# Refining a minibinder against a DUF493 protein

The target is a DUF493 domain-containing protein from an Acidobacteriota bacterium.

Target sequence: MTKNQRDQLQESNTKSDKVELEFPLTYAFKVFVDPRTVKEESLYQLVISLLNRPDCVKNSATKSSKTGKYLSYTLNVALENRTEMENLYNAFKQLHGVKYLL

Starting binder: MIYEKLVKALEEADGDFLKIMNKISKILDKVGDEGGSDEELEKIAKIAHYIINRFLGSGEIIDSVEEFKKEVSNII

Modelled complex:
């Protein structure tokens, strides 16, 4: 007997429930971009603008793909609630030149 | 290989969104550091998008390893 079969029965009892994240929370957003379109400073300013807290980005890092086709920005952002997290994902997704989000 | 690592990450995270995302992020960093192709990076990122969108869209976590394998097989 597999645990997945038992999990399926349990999920029918709890499937509608949301997983609650505990806030405040520092979350590492990873944003893959076309190098010519999105600069790290632009992401930094977007986050500050949306959260209206100038110190919400605790640190950041940039990594290039081996071929240089993408840049990966990691922004460690202090989030106060789930709405802030959702707003950032939606804003990053809508930026021209953003290819992938984590 | 990547598929197996992602399945293991899901199993180890046991439905915890932050754990899943942290493990996938580390897999992605390791693939990039080891010279993985843009295609490999894209596949991992697409799987992460699926998990994120499901979580943020409906508040649901990944239900099972079997559902994850089904969704991932179309991406990989």
């Amino acid at each position: 007997m597999t645990k997945n079969q038992r999990d399926q029965l349990q999920e029918s009892n709890t499937k509608s429930d949301k997983v609650e994240l505990e806030f405040p929370l520092t979350y590492a957003f990873k944003v893959f971009v076309d190098p010519r379109t999105v600069k790290e400073e632009s992401l930094y300013q977007l986050v500050i603008s949306l959260l209206n807290r100038p110190d919400c980005v605790k640190n950041s890092a940039t990594k290039s793909s081996k071929t240089g086709k993408y840049l990966s920005y990691t922004l460690n952002v202090a989030l106060e609630n789930r709405t802030e997290m959702e707003n950032l994902y939606n804003a990053f997704k809508q930026l021209h030149g953003v290819k992938y989000l984590l | 290989m990547i598929y197996e690592k992602l399945v293991k990450a899901l199993e180890e995270a046991d439905g915890d969104f932050l754990k899943i995302m942290n493990k996938i992020s580390k897999i992605l960093d390791k693939v990039g550091d080891e010279g993985g192709s843009d295609e490999e990076l894209e596949k991992i990122a697409k799987i992460a998008h699926y998990i994120i969108n499901r979580f943020l869209g409906s508040g649901e976590i990944i239900d099972s390893v079997e559902e994850f394998k089904k969704e991932v097989s179309n991406i990989i």

All structures and outcomes here come from computational prediction, and none has been confirmed by experiment.

## The face around target L21 and Y89

Each step edits the template, the best binder so far. What happens with L18A and E66R, given that binder L18 rests against target L21, L25 and Y27, while binder E66 makes no lasting contact? The variant underperforms in silico and is set aside. The model cannot place it with confidence. Shortening the leucine may cost hydrophobic anchoring, though E66R could share the blame.

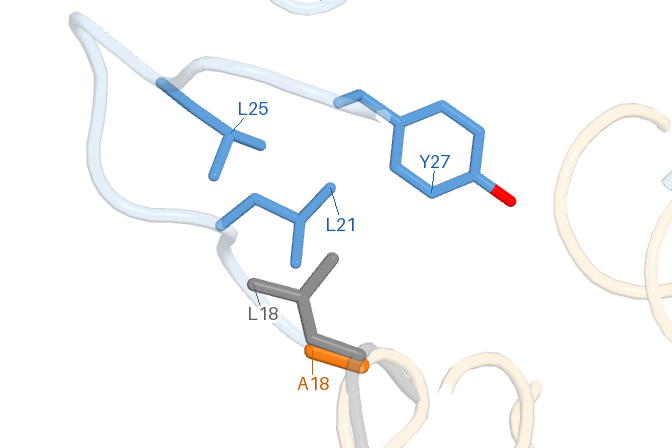
L18A overlaid on the earlier pose near target L21, L25 and Y27, with the old side chain gray, the new one orange and target residues blue. Dashes in these pictures mark polar contacts in a single prediction; a bond that most other predictions lack is treated as absent in the text.

Does N53K matter, when binder N53 only grazes target K93? Predicted affinity is about level, and the template stays. The new lysine sits near the like charge of K93, but both side chains are flexible and may avoid much repulsion.

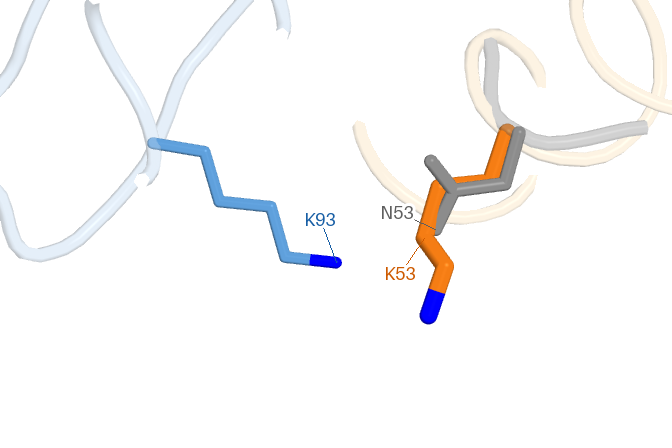
N53K beside target K93.

How do L56M and G57K fare, where binder L56 leans on target Y89 and binder G57 has no regular partner? Predicted affinity rises, and this becomes the template. M56 spreads across target M85, E86 and Y89, while K57 finds no stable contact. Methionine's longer reach plausibly suits this helical surface, although lysine might also steady the binder's helix.

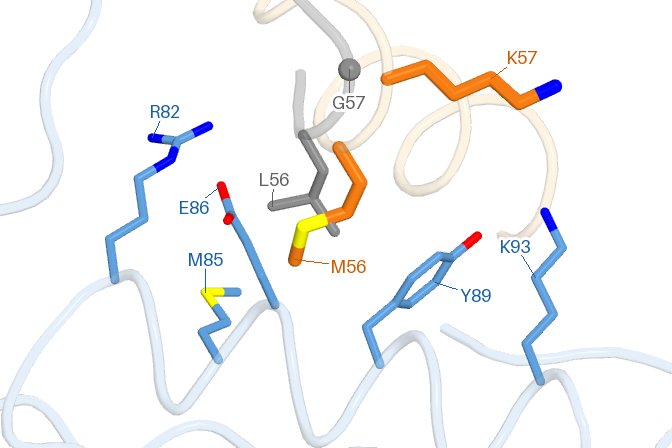
L56M and G57K with target R82, M85, E86, Y89 and K93.

## The target's sheet and neighbouring loop

Binder D29 forms salt bridges with target K30 and K63, while binder K57 remains unpaired. What do D29A and K57R do? Computed binding goes down, so neither is kept. A29 merely brushes target Y70, R57 stays free, and the binder shifts, losing the hydrogen bonds from its D38 to target S65, K66 and T67. The missing negative charge is the likelier cause.

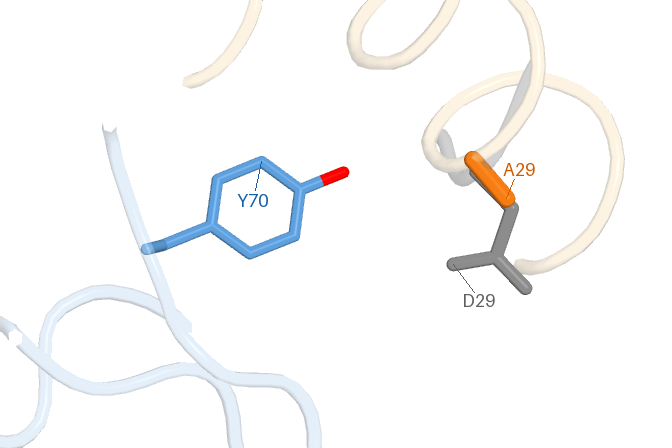
D29A near target Y70, with the old binder overlaid on the new pose.

What about S25A with A45V, when binder S25 skims target K30 and binder A45 nestles against target F32 and Y100? Predicted affinity falls sharply, and the template is unchanged. A25 lies against K30, V45 keeps only Y100, and binder D38 again loses its loop hydrogen bonds. Branched valine may crowd a snug site, but the two effects cannot be separated.

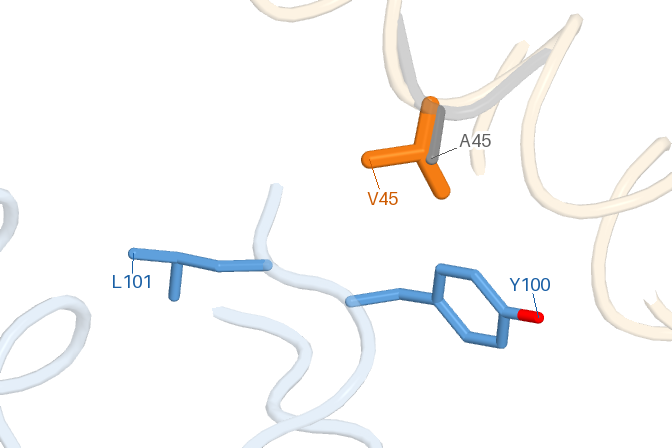
A45V near target Y100 and L101, with the old binder overlaid on the new pose.

What if D29M alone replaces the aspartate that pairs with target K30 and K63? Predicted affinity decreases, and the edit is dropped. M29 settles against target K30 and F32, but the pose moves and binder D38 lets go of its hydrogen bonds to the loop. Here, nonpolar contact apparently fails to repay the lost salt bridges.

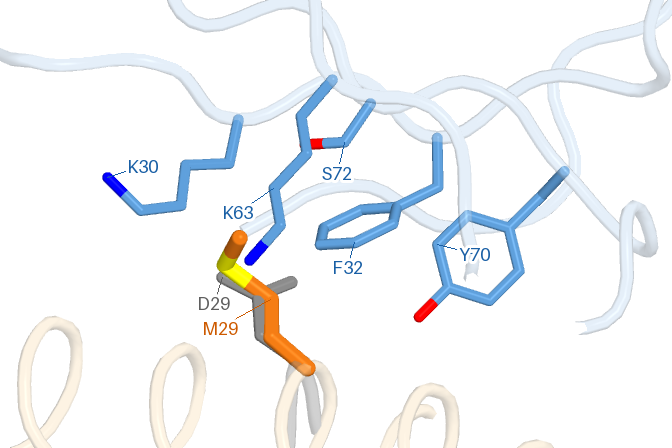
D29M with target K30, F32, K63, Y70 and S72, the old binder overlaid on the new pose.

Binder A48 sits against target L102, so what follows from A48G? The variant outperforms the template in silico and replaces it. G48 hardly reaches L102, and the contacts do not explain the gain. Glycine usually weakens helices, though removing a methyl group might ease a tight fit.

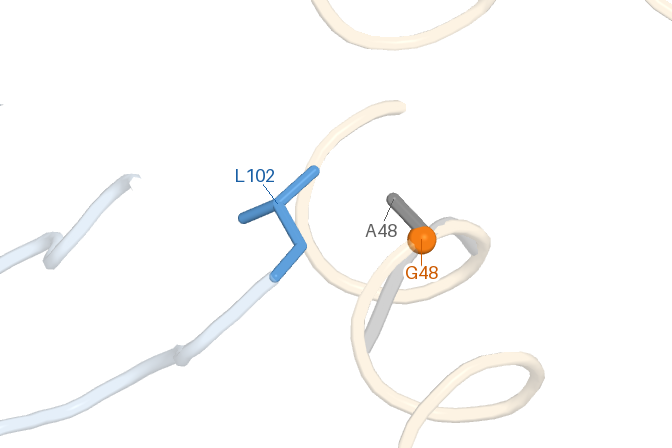
A48G beside target L102.

Binder D38 hydrogen-bonds to target S65, T67 and the K66 backbone, and binder E42 to target Y70 and Y100. How does the design respond to D38M and E42K? Predicted affinity is lower, and the pair is discarded. In a displaced pose, M38 meets target Y70 and K99, while K42 lies against Y100 without those hydrogen bonds. Removing both acids and adding a positive charge probably suits this lysine-rich region poorly.

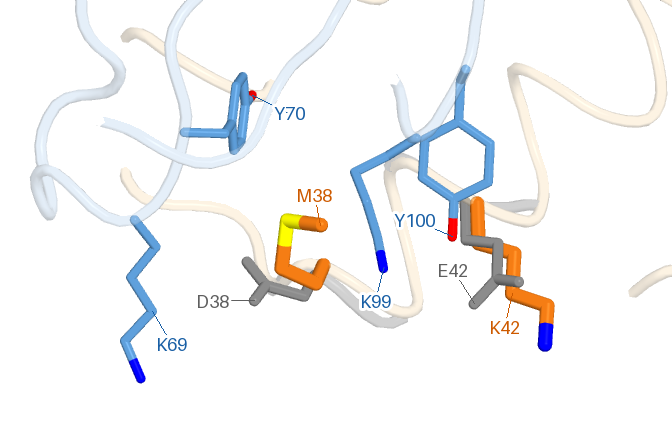
D38M and E42K with target K69, Y70, K99 and Y100, the old binder overlaid on the new pose.

What do the aromatic edits I24F and L41Y bring, where binder I24 grazes target L102 and binder L41 touches target S65? Predicted affinity hardly moves, so the template stands. F24 finds no lasting partner, whereas Y41 covers target F32, S64, S65, Y70 and S72. Losses may cancel that gain: binder L28 leaves target F32, and binder D29 loses its salt bridge to target K63.

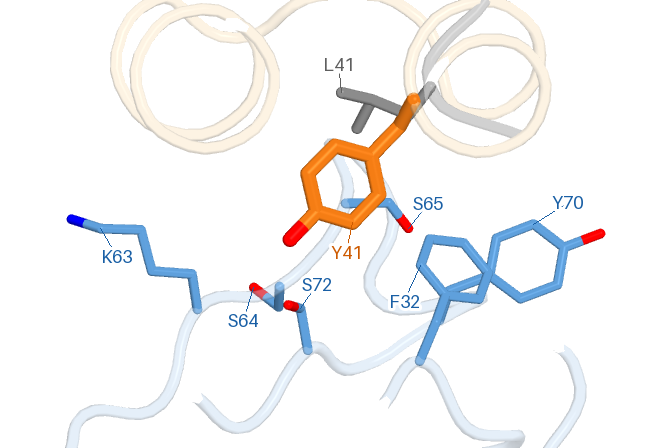
L41Y with target F32, K63, S64, S65, Y70 and S72.

What happens when D29M comes with I52L, altering both the partner of target K30 and K63 and an isoleucine set among target Y27, Y89 and L102? Computed binding goes down, and both are left behind. The binder shifts, with M29 against target F32 and K63 and making a backbone hydrogen bond to Y70. L52 retains only Y89, so a poorer shape match may compound the loss of charge.

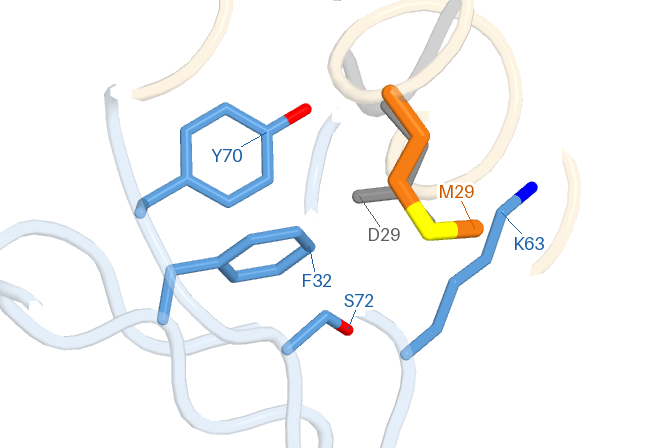
D29M with target F32, K63, Y70 and S72, the old binder overlaid on the new pose.

And how does D29A fare by itself, at the aspartate bridging target K30 and K63? It underperforms in silico and is not adopted. A29 scarcely reaches target Y70, and the pose moves again. Trimming this side chain is thus enough to lower predicted affinity, probably because the salt bridges help position the binder.

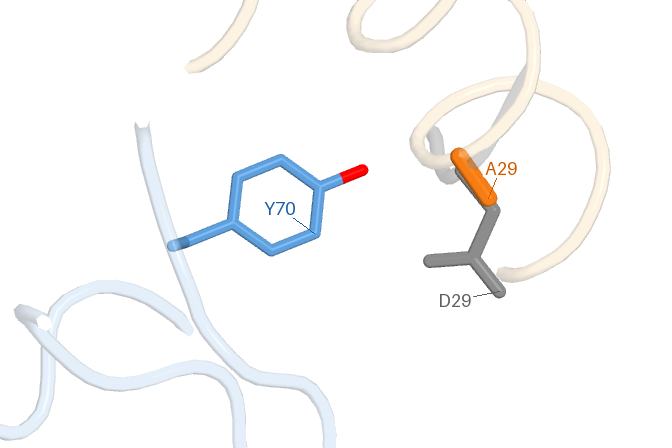
D29A near target Y70, with the old binder overlaid on the new pose.

Binder G35 makes a backbone hydrogen bond to target K66, and binder A45 contacts target F32 and Y100. What comes of G35F and A45K? Predicted affinity falls, leaving the template in place. F35 only brushes K66, and although K45 keeps both aromatic neighbours, binder D38 loses hydrogen bonds to target S65 and K66. The binder's loop may need glycine's flexibility, or position 45 may resist bulk.

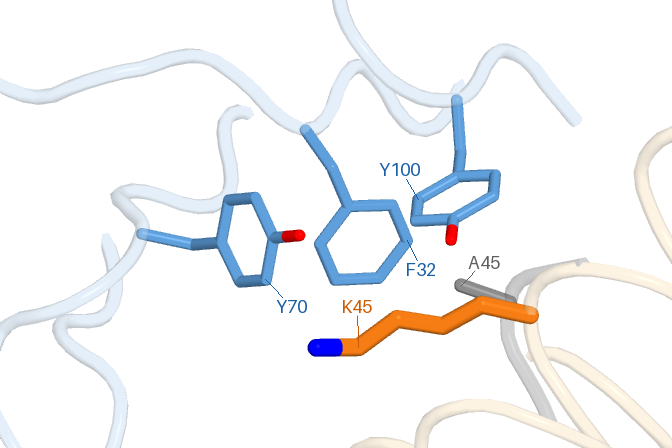
A45K with target F32, Y70 and Y100, the old binder overlaid on the new pose.

How does D29M behave alongside H49T, when binder D29 pairs with target K30 and K63, and binder H49 lies on target Y100 and L101, hydrogen-bonding to the latter's backbone? Predicted affinity is roughly unchanged, and the template is retained. The pose shifts, M29 touches target F32, and T49 loses steady contact. New packing, such as binder L28 on target Y100, might compensate, but the contacts leave this result largely unexplained.

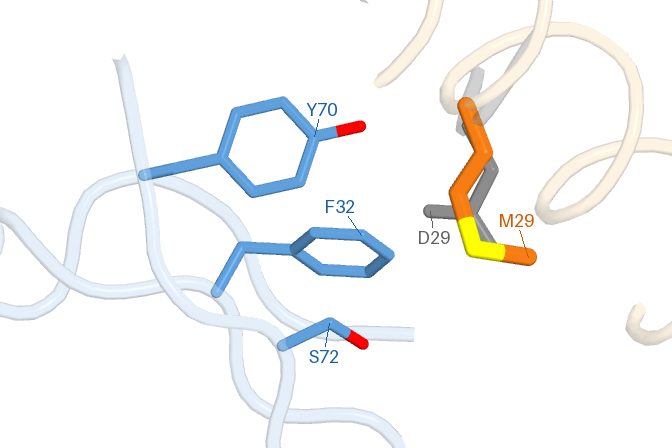
D29M with target F32, Y70 and S72, the old binder overlaid on the new pose.

## The patch around target F32 and S72

Neither binder G32 nor binder S58 consistently touches the target. What do G32M and S58T change? Predicted affinity increases, making this the new template. M32 reaches target F32, K63, S64, S65 and S72, while T58 stays out of contact. Binder E42 also gains a salt bridge to target K69, as binder D29 loses its bridge to K63. Methionine probably fills vacant space, though the edits are not tested apart.

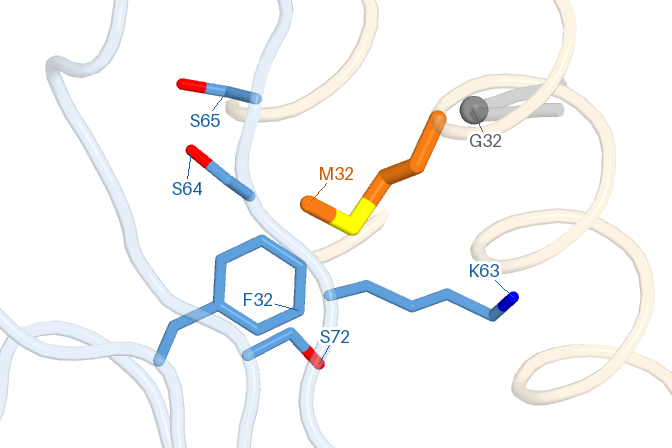
G32M with target F32, K63, S64, S65 and S72.

What if I24K and M32E put charges where binder I24 skims target L102 and binder M32 covers the patch around target F32? Predicted affinity is far lower, and the template holds. E32 forms a salt bridge with target K30 and a hydrogen bond with S72 but leaves F32, while K24 presses against L102. The new polar bonds probably cannot offset lost hydrophobic packing and the cost of shielding charges from water.

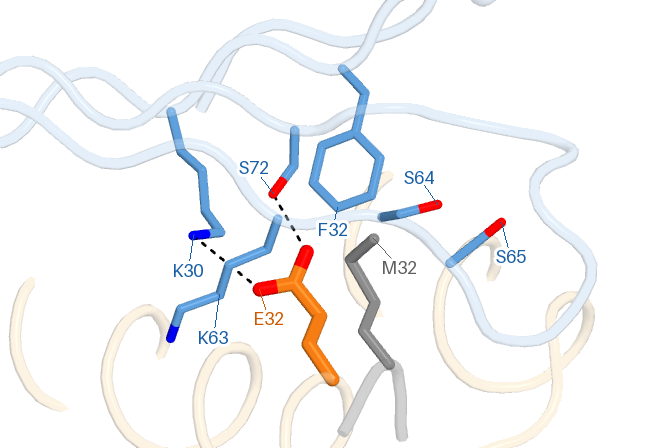
M32E with target K30, F32, K63, S64, S65 and S72.

What results from M32T with L41Y, given binder M32's spread over that patch and binder L41's contact with target S65? Predicted affinity decreases, so the edits are not carried forward. T32 reaches only target K63, while Y41 meets F32, S65 and Y70 and hydrogen-bonds to S72. L41Y was tolerated earlier, which suggests that tyrosine cannot stand in for the lost methionine.

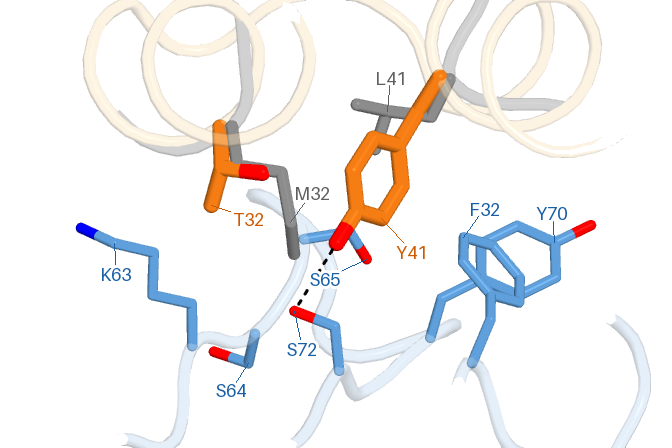
M32T and L41Y with target F32, K63, S64, S65, Y70 and S72.

## The whole interface

The best design carries G32M, A48G, L56M, G57K and S58T. It far outperforms the starting binder in silico, and its interface is predicted with confidence.

Final binder: MIYEKLVKALEEADGDFLKIMNKISKILDKVMDEGGSDEELEKIAKIGHYIINRFMKTGEIIDSVEEFKKEVSNII

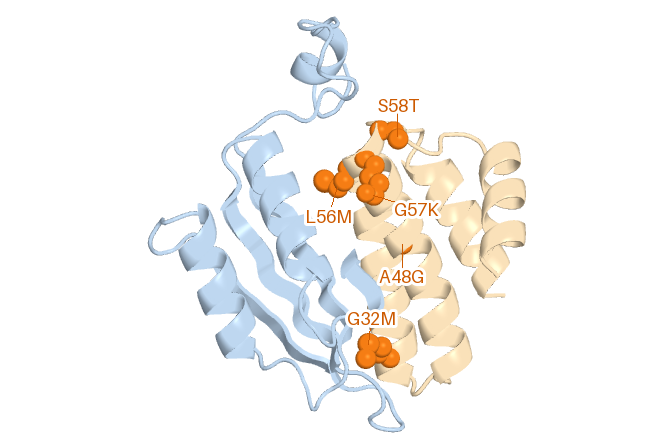
The final complex, with the target pale blue, the binder pale orange and side chains that differ from the start as orange spheres.

The predictions favor long, flexible, nonpolar side chains at binder 32, against target F32 and its neighbours, and at binder 56, across target M85, E86 and Y89. Binder L18 and I52 appear worth keeping beside target Y27, while F17, M21, L28 and F55 supply further hydrophobic contact that no edit tests.

Around the target's lysines, the predictions favor acids: binder D29 by target K30, and binder D38 and E42 by target T67, K69 and Y70. They also favor glycine at binder 48 and, less certainly, alanine at 45. Avoid charged or short side chains at 32, bulk at 35 and 45, and removing those acids, bearing in mind that much of this evidence comes from paired edits.